# Minibinder design against a cyanobacterial HEPN domain protein

The binder covers a helical surface on a HEPN domain-containing protein from Cyanophyceae, where aromatic and aliphatic side chains lie among polar and charged ones. All structures and binding outcomes here come from computational prediction, and none has been measured in an assay.

Target sequence: MRKKLARDYYQRANYRIQALSFFYEVGDYADVVRMCQEIIELFIKACLIIKGINYGKTHDPGGQVAENRERFPELSDEEIALLENISFEMRKDRELAFYGAVDIVPLEYYKQKNADKAIAYVNQIKSIVEKYFNSYAELEGSPDNTTCE

Starting minibinder, 93 residues: GVREAIESARRLVRSARLLSGDEPFPAEFYEAMRQSSRTMRRRLIRALGEAERAGDEESARELRRLIERISELIERYSRLAERAEERERREAQ

Co-folded model of the target and the binder:
């Protein structure tokens, strides 16, 4: 059951990657950033689900990986730090992209450069999470055909 | 330019076809997809005027076709947003 749920999260993250160009093509960079945060959240939660780690209702699951680092021997200290730091950074962007702030209007704040950075973060997280999921080759329906160069 | 608008709209339509399965997005994303589709349609209408003024009938025909397809996406995402809203209400109970 946990393996099927983790697989579902992983596949949903990959489907959302395909949606990024939908917003990017029209210059809706705020929605690119919001979608990227959801993708990263899903990828990291899939890793936590495999290990049976409770993450609650967080939008920043990278801290849970870092707090449980001994349970992730497949990941280097640098990879865990990336998961934690990117997850935290993207959670902040989720709040700004949805609500703004006193001095920040999301459509005025989010430019192409912000979207490009968020997409780069997705690629880094995907690379780490794919390595992790491949170490569980017995997982049904390994997503080999969803890997992009 | 007219050609850039056509290519961007083609990429958007292609992306929409890849997402046409049963993948459930939150209602807020379907609503954002609807608004992005409206933005693209506005761009295509502007490009159509440019193509017509230039006498570029090949581009004009393609733009009219793309405008129709994007209009269909707007309607579809409106329906998907409503379905997602209802799903979310049931799950919150």
């Amino acid at each position: 059951m946990r393996k099927k749920l983790a697989r579902d999260y992983y596949q949903r993250a990959n489907y959302r990657i395909q949606a990024l160009s939908f917003f990017y093509e029209v210059g809706d960079y705020a929605d690119v950033v919001r979608m990227c945060q959801e993708i990263i959240e899903l990828f990291i939660k899939a890793c936590l689900i495999i290990k049976g780690i409770n993450y609650g209702k967080t939008h920043d699951p990278g801290g849970q990986v870092a707090e449980n680092r001994e349970r992730f021997p497949e990941l280097s200290d640098e990879e865990i730090a990336l998961l934690e730091n990117i997850s935290f950074e993207m959670r902040k962007d989720r709040e700004l992209a949805f609500y703004g702030a006193v001095d920040i209007v999301p459509l005025e704040y989010y430019k192409q450069k912000n979207a490009d950075k968020a997409i780069a973060y997705v690629n880094q997280i995907k690379s780490i999470v794919e390595k992790y999921f491949n170490s569980y080759a017995e997982l049904e329906g390994s997503p080999d055909n969803t890997t992009c160069e | 330019g007219v050609r850039e608008a056509i290519e961007s709209a083609r990429r958007l339509v292609r992306s929409a076809r890849l997402l046409s399965g049963d993948e459930p997005f939150p209602a807020e994303f379907y609503e954002a997809m609807r608004q992005s589709s409206r933005t693209m349609r506005r761009r295509l209408i502007r490009a159509l005027g440019e193509a017509e003024r230039a006498g570029d009938e090949e581009s004009a025909r393609e733009l009219r076709r793309l405008i129709e397809r994007i209009s269909e996406l707007i309607e579809r995402y409106s329906r998907l947003a409503e379905r997602a809203e209802e799903r979310e209400r049931r799950e919150a109970q």

In the starting model, binder helix 1 runs along target Gln18, Ala19, Ser21, Phe22 and Glu25. The loop that follows reaches target Tyr15, Arg16 and Met35. Helix 2 covers target Phe22, Phe23 and Val26 and meets Arg34 and Glu38, while helix 3 sets its Tyr77 against target Phe22.

Each round makes substitutions in the baseline, the best binder so far, and is compared with it.

## Round 1: P24M + M40Q

P24M + M40Q — predicted call: worse. In the baseline, binder Pro24 only grazes target Arg16, and binder Met40 rests on target Val26. The variant cannot be placed with confidence, so its contacts are unknown. A polar glutamine may suit the valine less well, but the loop change could also be responsible. The starting design remains the baseline.

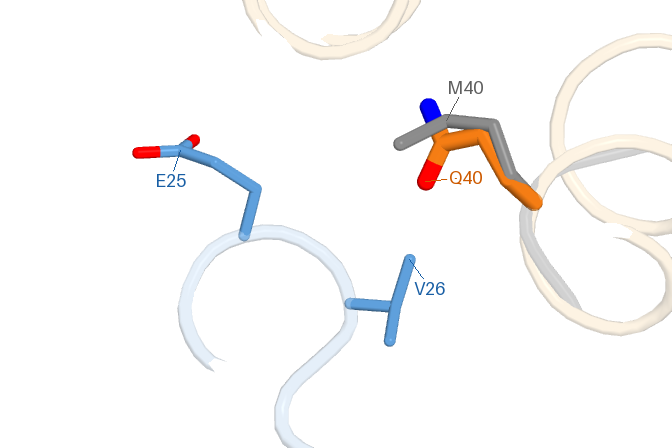
M40Q beside target Glu25 and Val26, with the old side chain in gray, the new one in orange and target residues in blue. The close-ups each come from a single predicted structure, whose polar contacts are dashed; only those that persist from model to model count as bonds in the text.

## Round 2: P24A + M33F

With P24A + M33F in place, predicted binding rises sharply. Binder Phe33 keeps the methionine's contacts with target Phe22 and Phe23 and adds Ala19, plausibly because a broad ring fills this hydrophobic patch better. Binder Ala24 forms a backbone hydrogen bond to target Arg16. Binder Leu18 also picks up target Gln18, while binder Glu23 leaves target Tyr15. The pair shares the credit, and both substitutions enter the baseline.

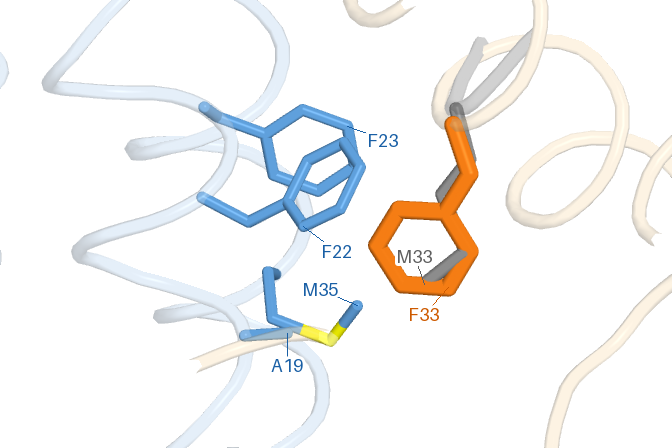
M33F among target Ala19, Phe22, Phe23 and Met35.

## Round 3: D22T + S37L

Set against the baseline, D22T + S37L has superior predicted binding. Binder Asp22 has no lasting contact, whereas Thr22 lies against target Tyr15. Binder Leu37 packs on target Phe22, which the serine hardly reaches. Both changes offer nonpolar surface to an aromatic ring, a likely source of the gain.

Binder Ser15 and Ser36 gain hydrogen bonds to the target backbone at Gln18 and Phe22, respectively. The bond from binder Ala24 to target Arg16 is among the contacts lost. Both substitutions carry forward.

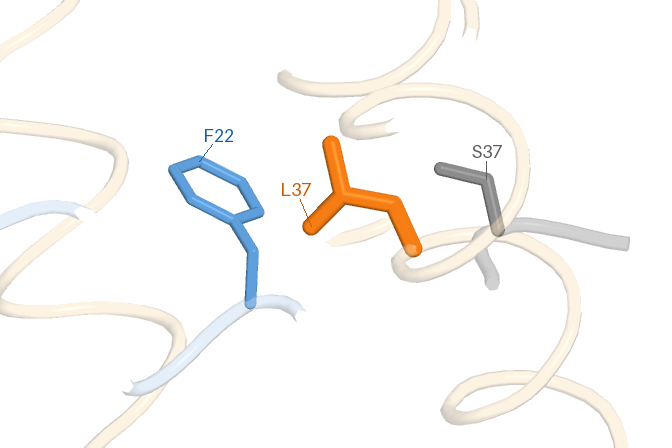
S37L next to target Phe22.

## Round 4: R11M + L37F

In the R11M + L37F variant, the binder's modelled hold on the target is much weaker. Binder Arg11 forms a salt bridge with target Glu25, but the uncharged Met11 finds no stable partner. Binder Phe37 still meets target Phe22, yet binder Ser15 and Ser36 lose their hydrogen bonds to the target. The missing charge pair, a shift forced by the larger ring, or both could explain the drop. Neither change is kept.

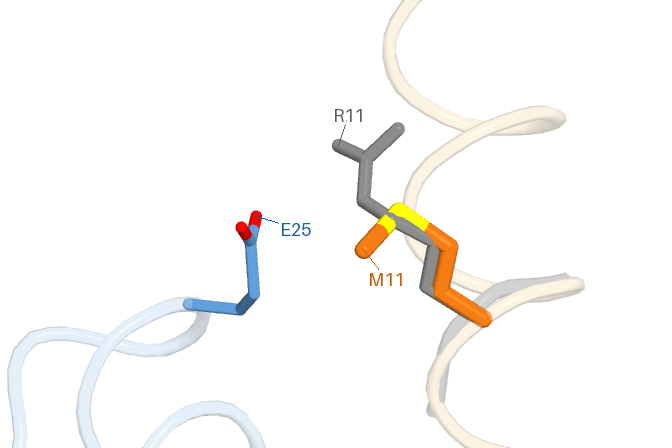
R11M near target Glu25, with the old binder laid onto the new pose.

## Round 5: A16S + F25A

A16S + F25A — predicted call: far worse. In the baseline, binder Ala16 touches target Phe22, and binder Phe25 spreads over target Tyr15, Arg16 and Ala19. The variant yields no reliable pose. Removing the ring probably leaves a gap, and the serine brings a hydroxyl to a nonpolar contact. The baseline stands.

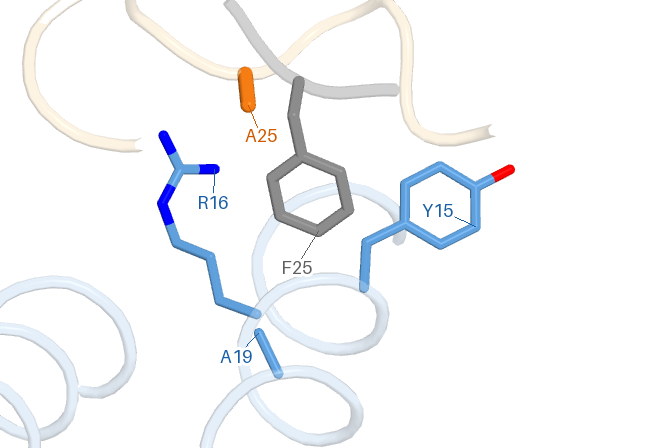
F25A beside target Tyr15, Arg16 and Ala19.

## Round 6: A5L + S15A

With A5L + S15A in place, predicted binding stays about level. Binder position 5 has no persistent target contact with either side chain. Binder Ala15 gives up the serine's hydrogen bonds to target Ser21 and the Gln18 backbone, and only brushes those residues. The bonds seem to add little overall, perhaps because water can satisfy the same groups. Neither substitution is adopted.

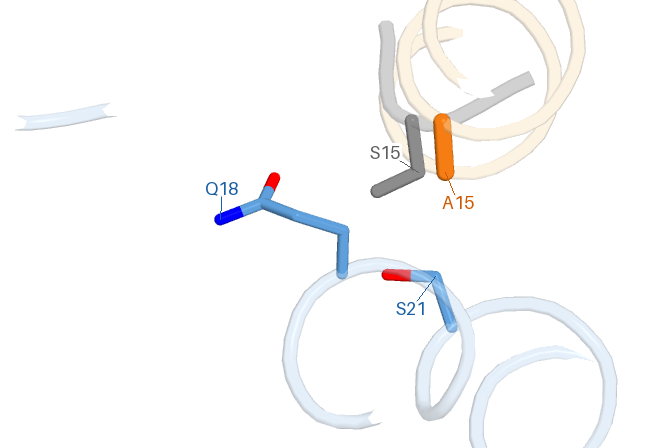
S15A near target Gln18 and Ser21.

## Round 7: S8K + L19V

Compared with the baseline, S8K + L19V is predicted to bind far less well. Binder Lys8 packs on target Glu25 and bonds to its backbone, without forming a salt bridge. Binder Val19 keeps target Ala19 but loses the leucine's contacts with Tyr15 and Gln18, suggesting it is too short. Binder Phe25 also leaves target Tyr15, and new contacts elsewhere do not compensate. The pair is dropped.

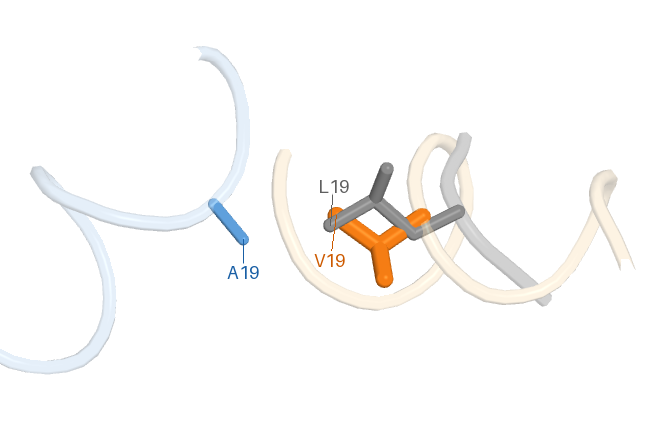
L19V beside target Ala19, with the old binder laid onto the new pose.

## Round 8: F29E + R76I

In the F29E + R76I variant, the binder's computed hold is stronger. Binder Glu29 retains the phenylalanine's contact with target Met35 and adds a salt bridge to target Arg34, though it also sits near the like charge of target Glu38. Binder position 76 has no regular target contact before or after. The salt bridge is the visible explanation, but an indirect effect of Ile76 cannot be excluded. Both join the baseline.

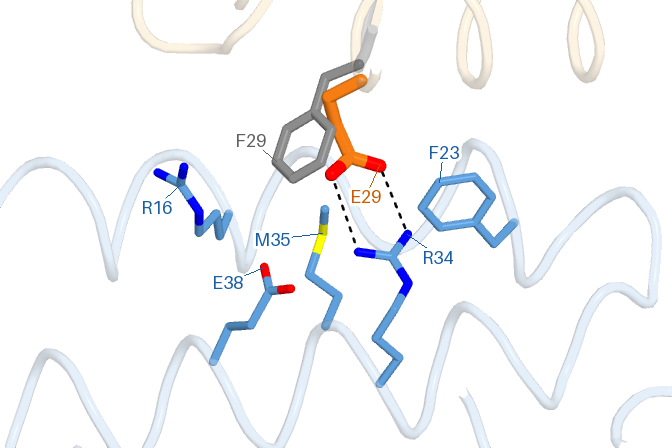
F29E with target Arg16, Phe23, Arg34, Met35 and Glu38.

## Round 9: P26D + S36V

P26D + S36V — predicted call: much worse. Binder Pro26 skims target Arg16, while Asp26 makes no lasting contact. Binder Val36 adds packing on target Phe23 but lacks the hydroxyl that bonds to the target Phe22 backbone. Binder Glu29 abandons target Arg34 and Met35 and pairs with target Arg16. A less rigid loop or a branched side chain at 36 may have shifted the fit. The baseline is unchanged.

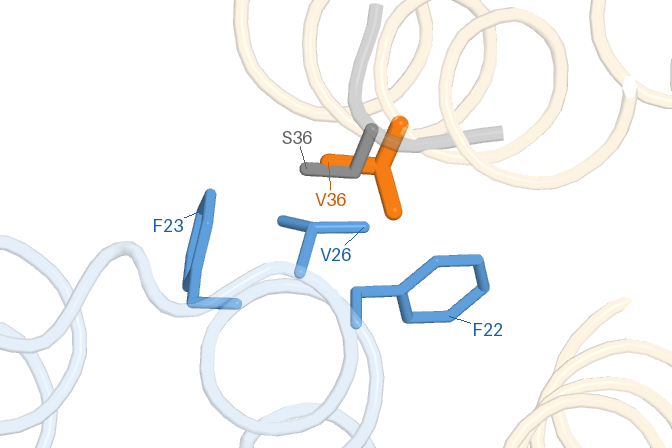
S36V among target Phe22, Phe23 and Val26.

## Round 10: L19D + E29R

With L19D + E29R in place, predicted binding falls steeply, and no dependable pose emerges. Aspartate puts a charge where binder Leu19 packs on target Tyr15, Gln18 and Ala19. Arginine reverses the charge with which binder Glu29 pairs with target Arg34. Either could be costly, and neither is retained.

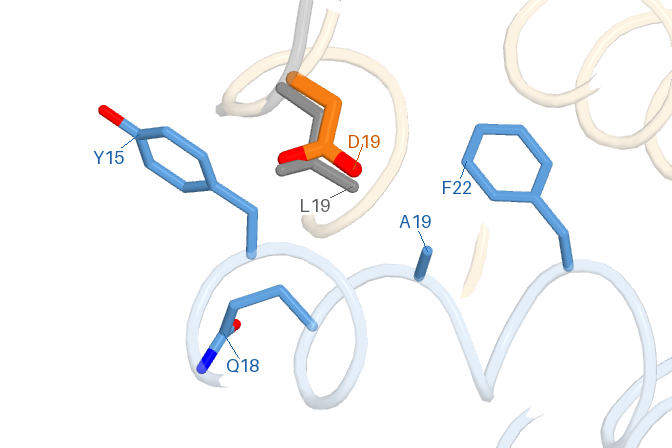
L19D near target Tyr15, Gln18, Ala19 and Phe22, with the variant laid onto the earlier design's pose.

## Round 11: L19M + Y77A

Set against the baseline, L19M + Y77A shows far inferior predicted binding. Its position on the target is uncertain. Methionine keeps binder position 19 hydrophobic but changes its shape, while alanine removes the ring that binder Tyr77 lays on target Phe22. That ring may also support the binder's own helices, so the loss cannot be pinned on Met19. Both are discarded.

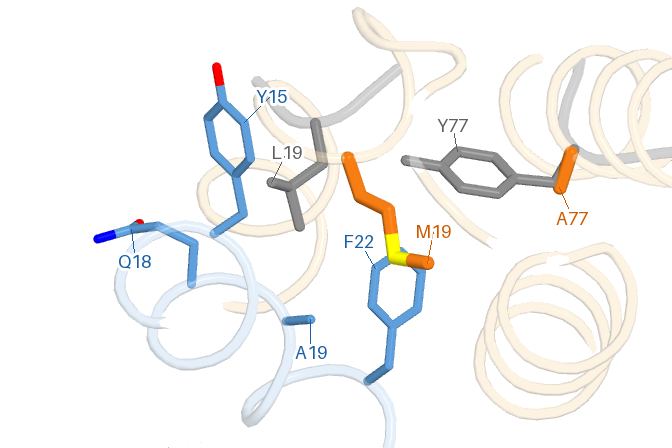
L19M and Y77A with target Tyr15, Gln18, Ala19 and Phe22, the variant laid onto the earlier design's pose.

## Round 12: S8Y + L19F

In the S8Y + L19F variant, the binder's predicted hold is far weaker, with no trustworthy pose. Tyrosine replaces the small binder Ser8, which hydrogen-bonds to target Glu25. Phenylalanine at 19 needs more room than leucine beside target Tyr15, Gln18 and Ala19. Crowding at either site is plausible. The baseline stays.

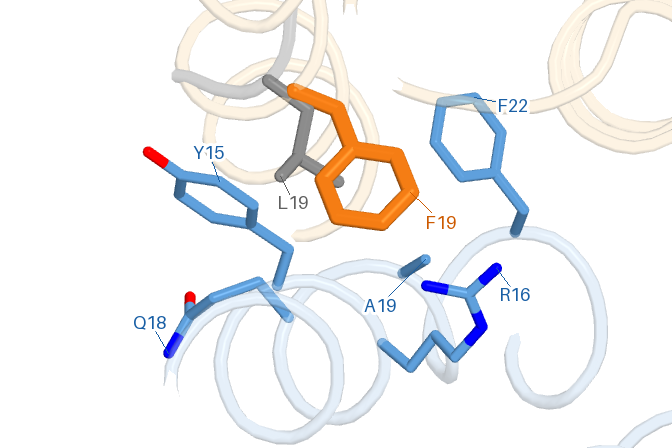
L19F near target Tyr15, Arg16, Gln18, Ala19 and Phe22, with the variant laid onto the earlier design's pose.

## Round 13: F25W + S36M

F25W + S36M — predicted call: far worse. The model does not settle on a complex. Tryptophan enlarges the binder ring facing target Tyr15, Arg16 and Ala19. Methionine, like the earlier valine, adds bulk at binder position 36 and removes the hydroxyl that bonds to the target Phe22 backbone. Either site may be short of space, and neither change is kept.

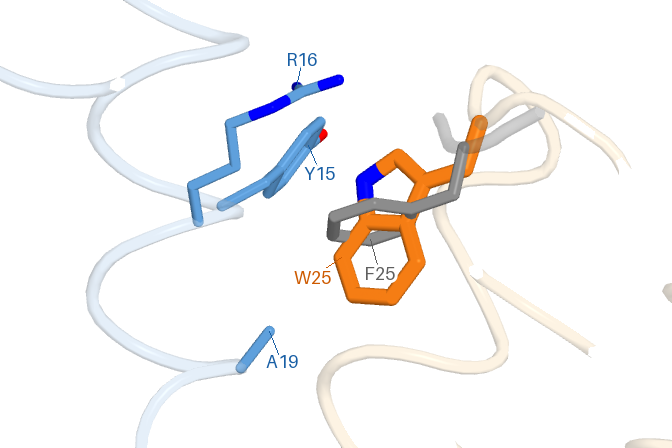
F25W beside target Tyr15, Arg16 and Ala19, with the variant laid onto the earlier design's pose.

## Round 14: S15D + E28K

With S15D + E28K in place, computed binding drops markedly, and the pose is unresolved. Binder Glu28 has no steady target contact in the baseline, whereas binder Ser15 sits against target Gln18 and Ser21. Since alanine is tolerated at 15, the size or charge of aspartate is a likelier problem than losing the hydroxyl. Lys28 may contribute too. The pair is set aside.

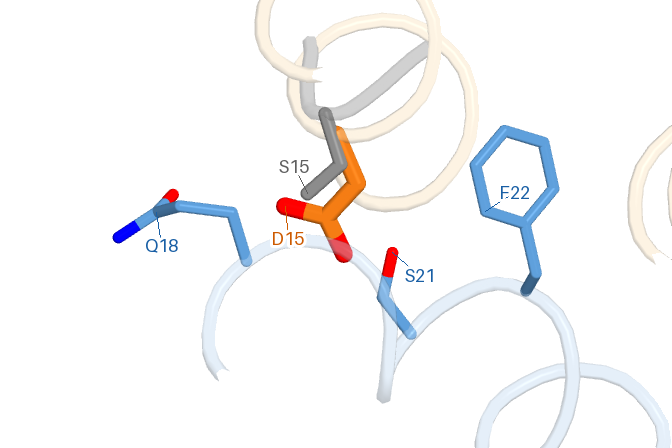
S15D near target Gln18, Ser21 and Phe22, with the variant laid onto the earlier design's pose.

## Round 15: R11H + F25Y

Compared with the baseline, R11H + F25Y has much poorer predicted binding and no convincing pose. Histidine is shorter than binder Arg11 and mostly neutral, so it is unlikely to preserve the salt bridge to target Glu25. Tyrosine adds a hydroxyl to binder Phe25, for which there may be no room among target Tyr15, Arg16 and Ala19. The baseline holds.

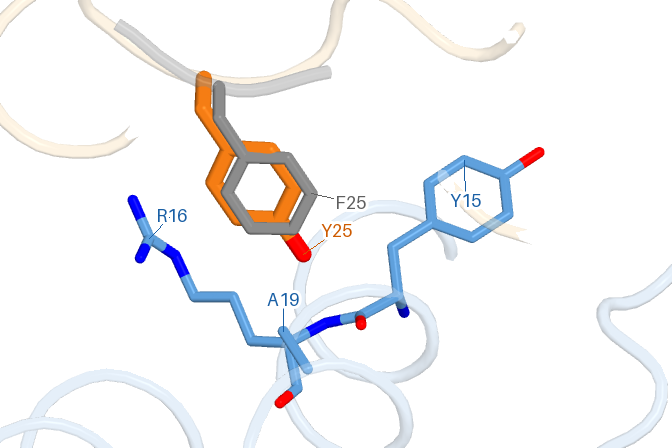
F25Y next to target Tyr15, Arg16 and Ala19.

## Round 16: L12Q + R43V

In the L12Q + R43V variant, the binder's modelled hold is essentially unchanged. Binder Gln12 packs on target Phe22 and Glu25 as the leucine does, and adds a hydrogen bond to the Phe22 backbone. Binder Val43 loses the arginine's bond to the target Glu25 backbone, and binder Ser36 slips off target Val26. The effects may cancel, or each may be small. Neither substitution carries forward.

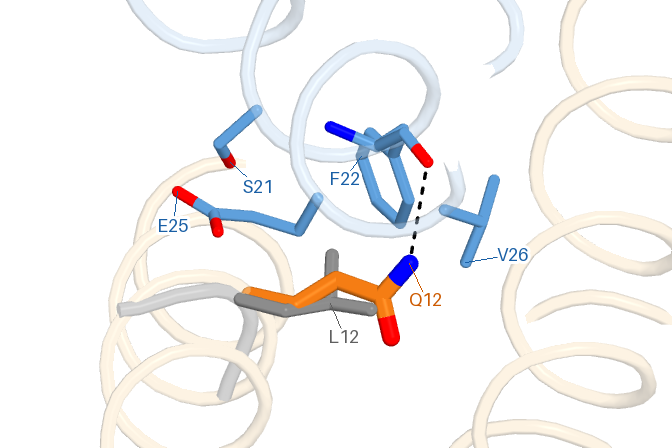
L12Q among target Ser21, Phe22, Glu25 and Val26.

## Round 17: S8D + L37Y

S8D + L37Y — predicted call: much worse. The variant has no well-defined placement. Aspartate at binder position 8 would put a negative charge beside target Glu25, in place of the serine's hydrogen bond. Tyrosine at 37, like the earlier phenylalanine, may be too large for the space that leucine fills against target Phe22. Both are dropped.

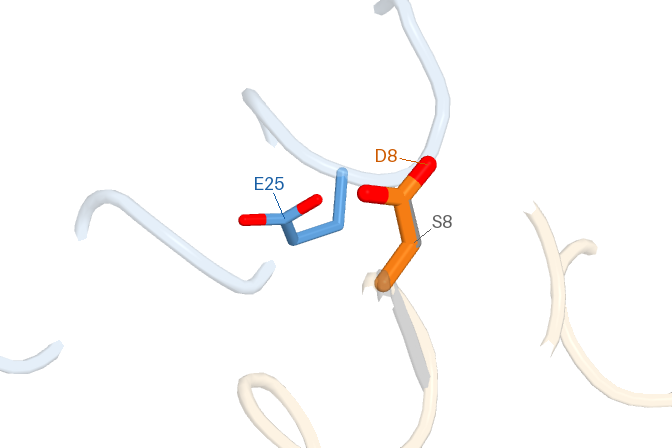
S8D near target Glu25, with the variant laid onto the earlier design's pose.

## Round 18: S8A + F33M

With S8A + F33M in place, predicted binding falls. Binder Ala8 still touches target Glu25 but cannot make the serine's hydrogen bond. Binder Met33 meets only target Phe22, whereas Phe33 also covers Ala19, Phe23 and Met35. This agrees with round 2 in favoring the ring, although neither round tests it alone. The baseline is retained.

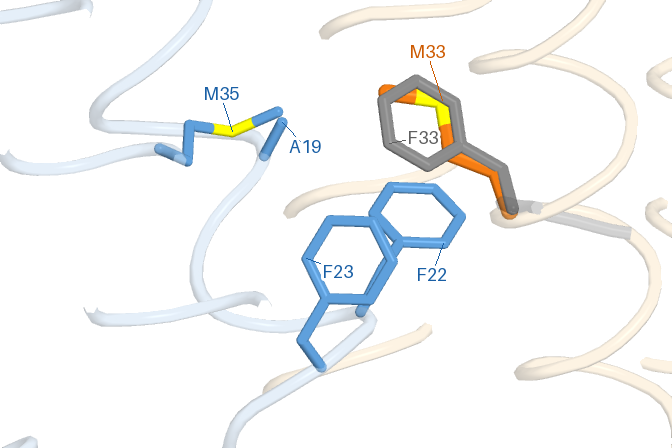
F33M among target Ala19, Phe22, Phe23 and Met35.

## The final design

The best design is the round 8 variant, carrying D22T + P24A + F29E + M33F + S37L + R76I. It has a confidently modelled interface and is predicted to bind far better than the start.

Final sequence: GVREAIESARRLVRSARLLSGTEAFPAEEYEAFRQSLRTMRRRLIRALGEAERAGDEESARELRRLIERISELIEIYSRLAERAEERERREAQ

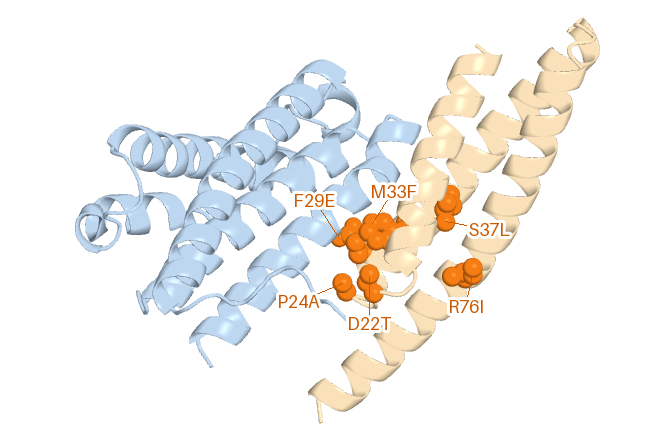
The whole final complex, with the target in pale blue, the binder in pale orange and the side chains that differ from the start as orange spheres.

## What the target wants from a binder

Because the substitutions come in pairs, preferences at single positions are inferences. The predictions favor close hydrophobic packing around target Phe22 and Phe23, with binder Phe33 spanning the patch and Ala16, Leu37 and Tyr77 surrounding Phe22. Binder Met40 covers neighboring target Val26. Around target Tyr15 and Ala19, they favor binder Leu19 and Phe25, supported by the small loop residues Thr22 and Ala24. Every variant replacing Leu19 or Phe25 fares far worse, even with similar side chains.

On the flanks, the predictions favor complementary charges: binder Arg11 for target Glu25 and binder Glu29 for target Arg34. They also favor serine at binder positions 8 and 36, where a small hydroxyl can bond to target Glu25 and the Phe22 backbone. There appears to be more freedom at binder positions 5, 12 and 43, and position 15 accepts serine or alanine.

On this computed evidence, the things to avoid are aromatic rings at binder positions 8, 19 and 37, added bulk at 25 and 36, aspartate at 8, 15 or 19, a positive charge at 29, and removal of the rings at 25, 33 and 77.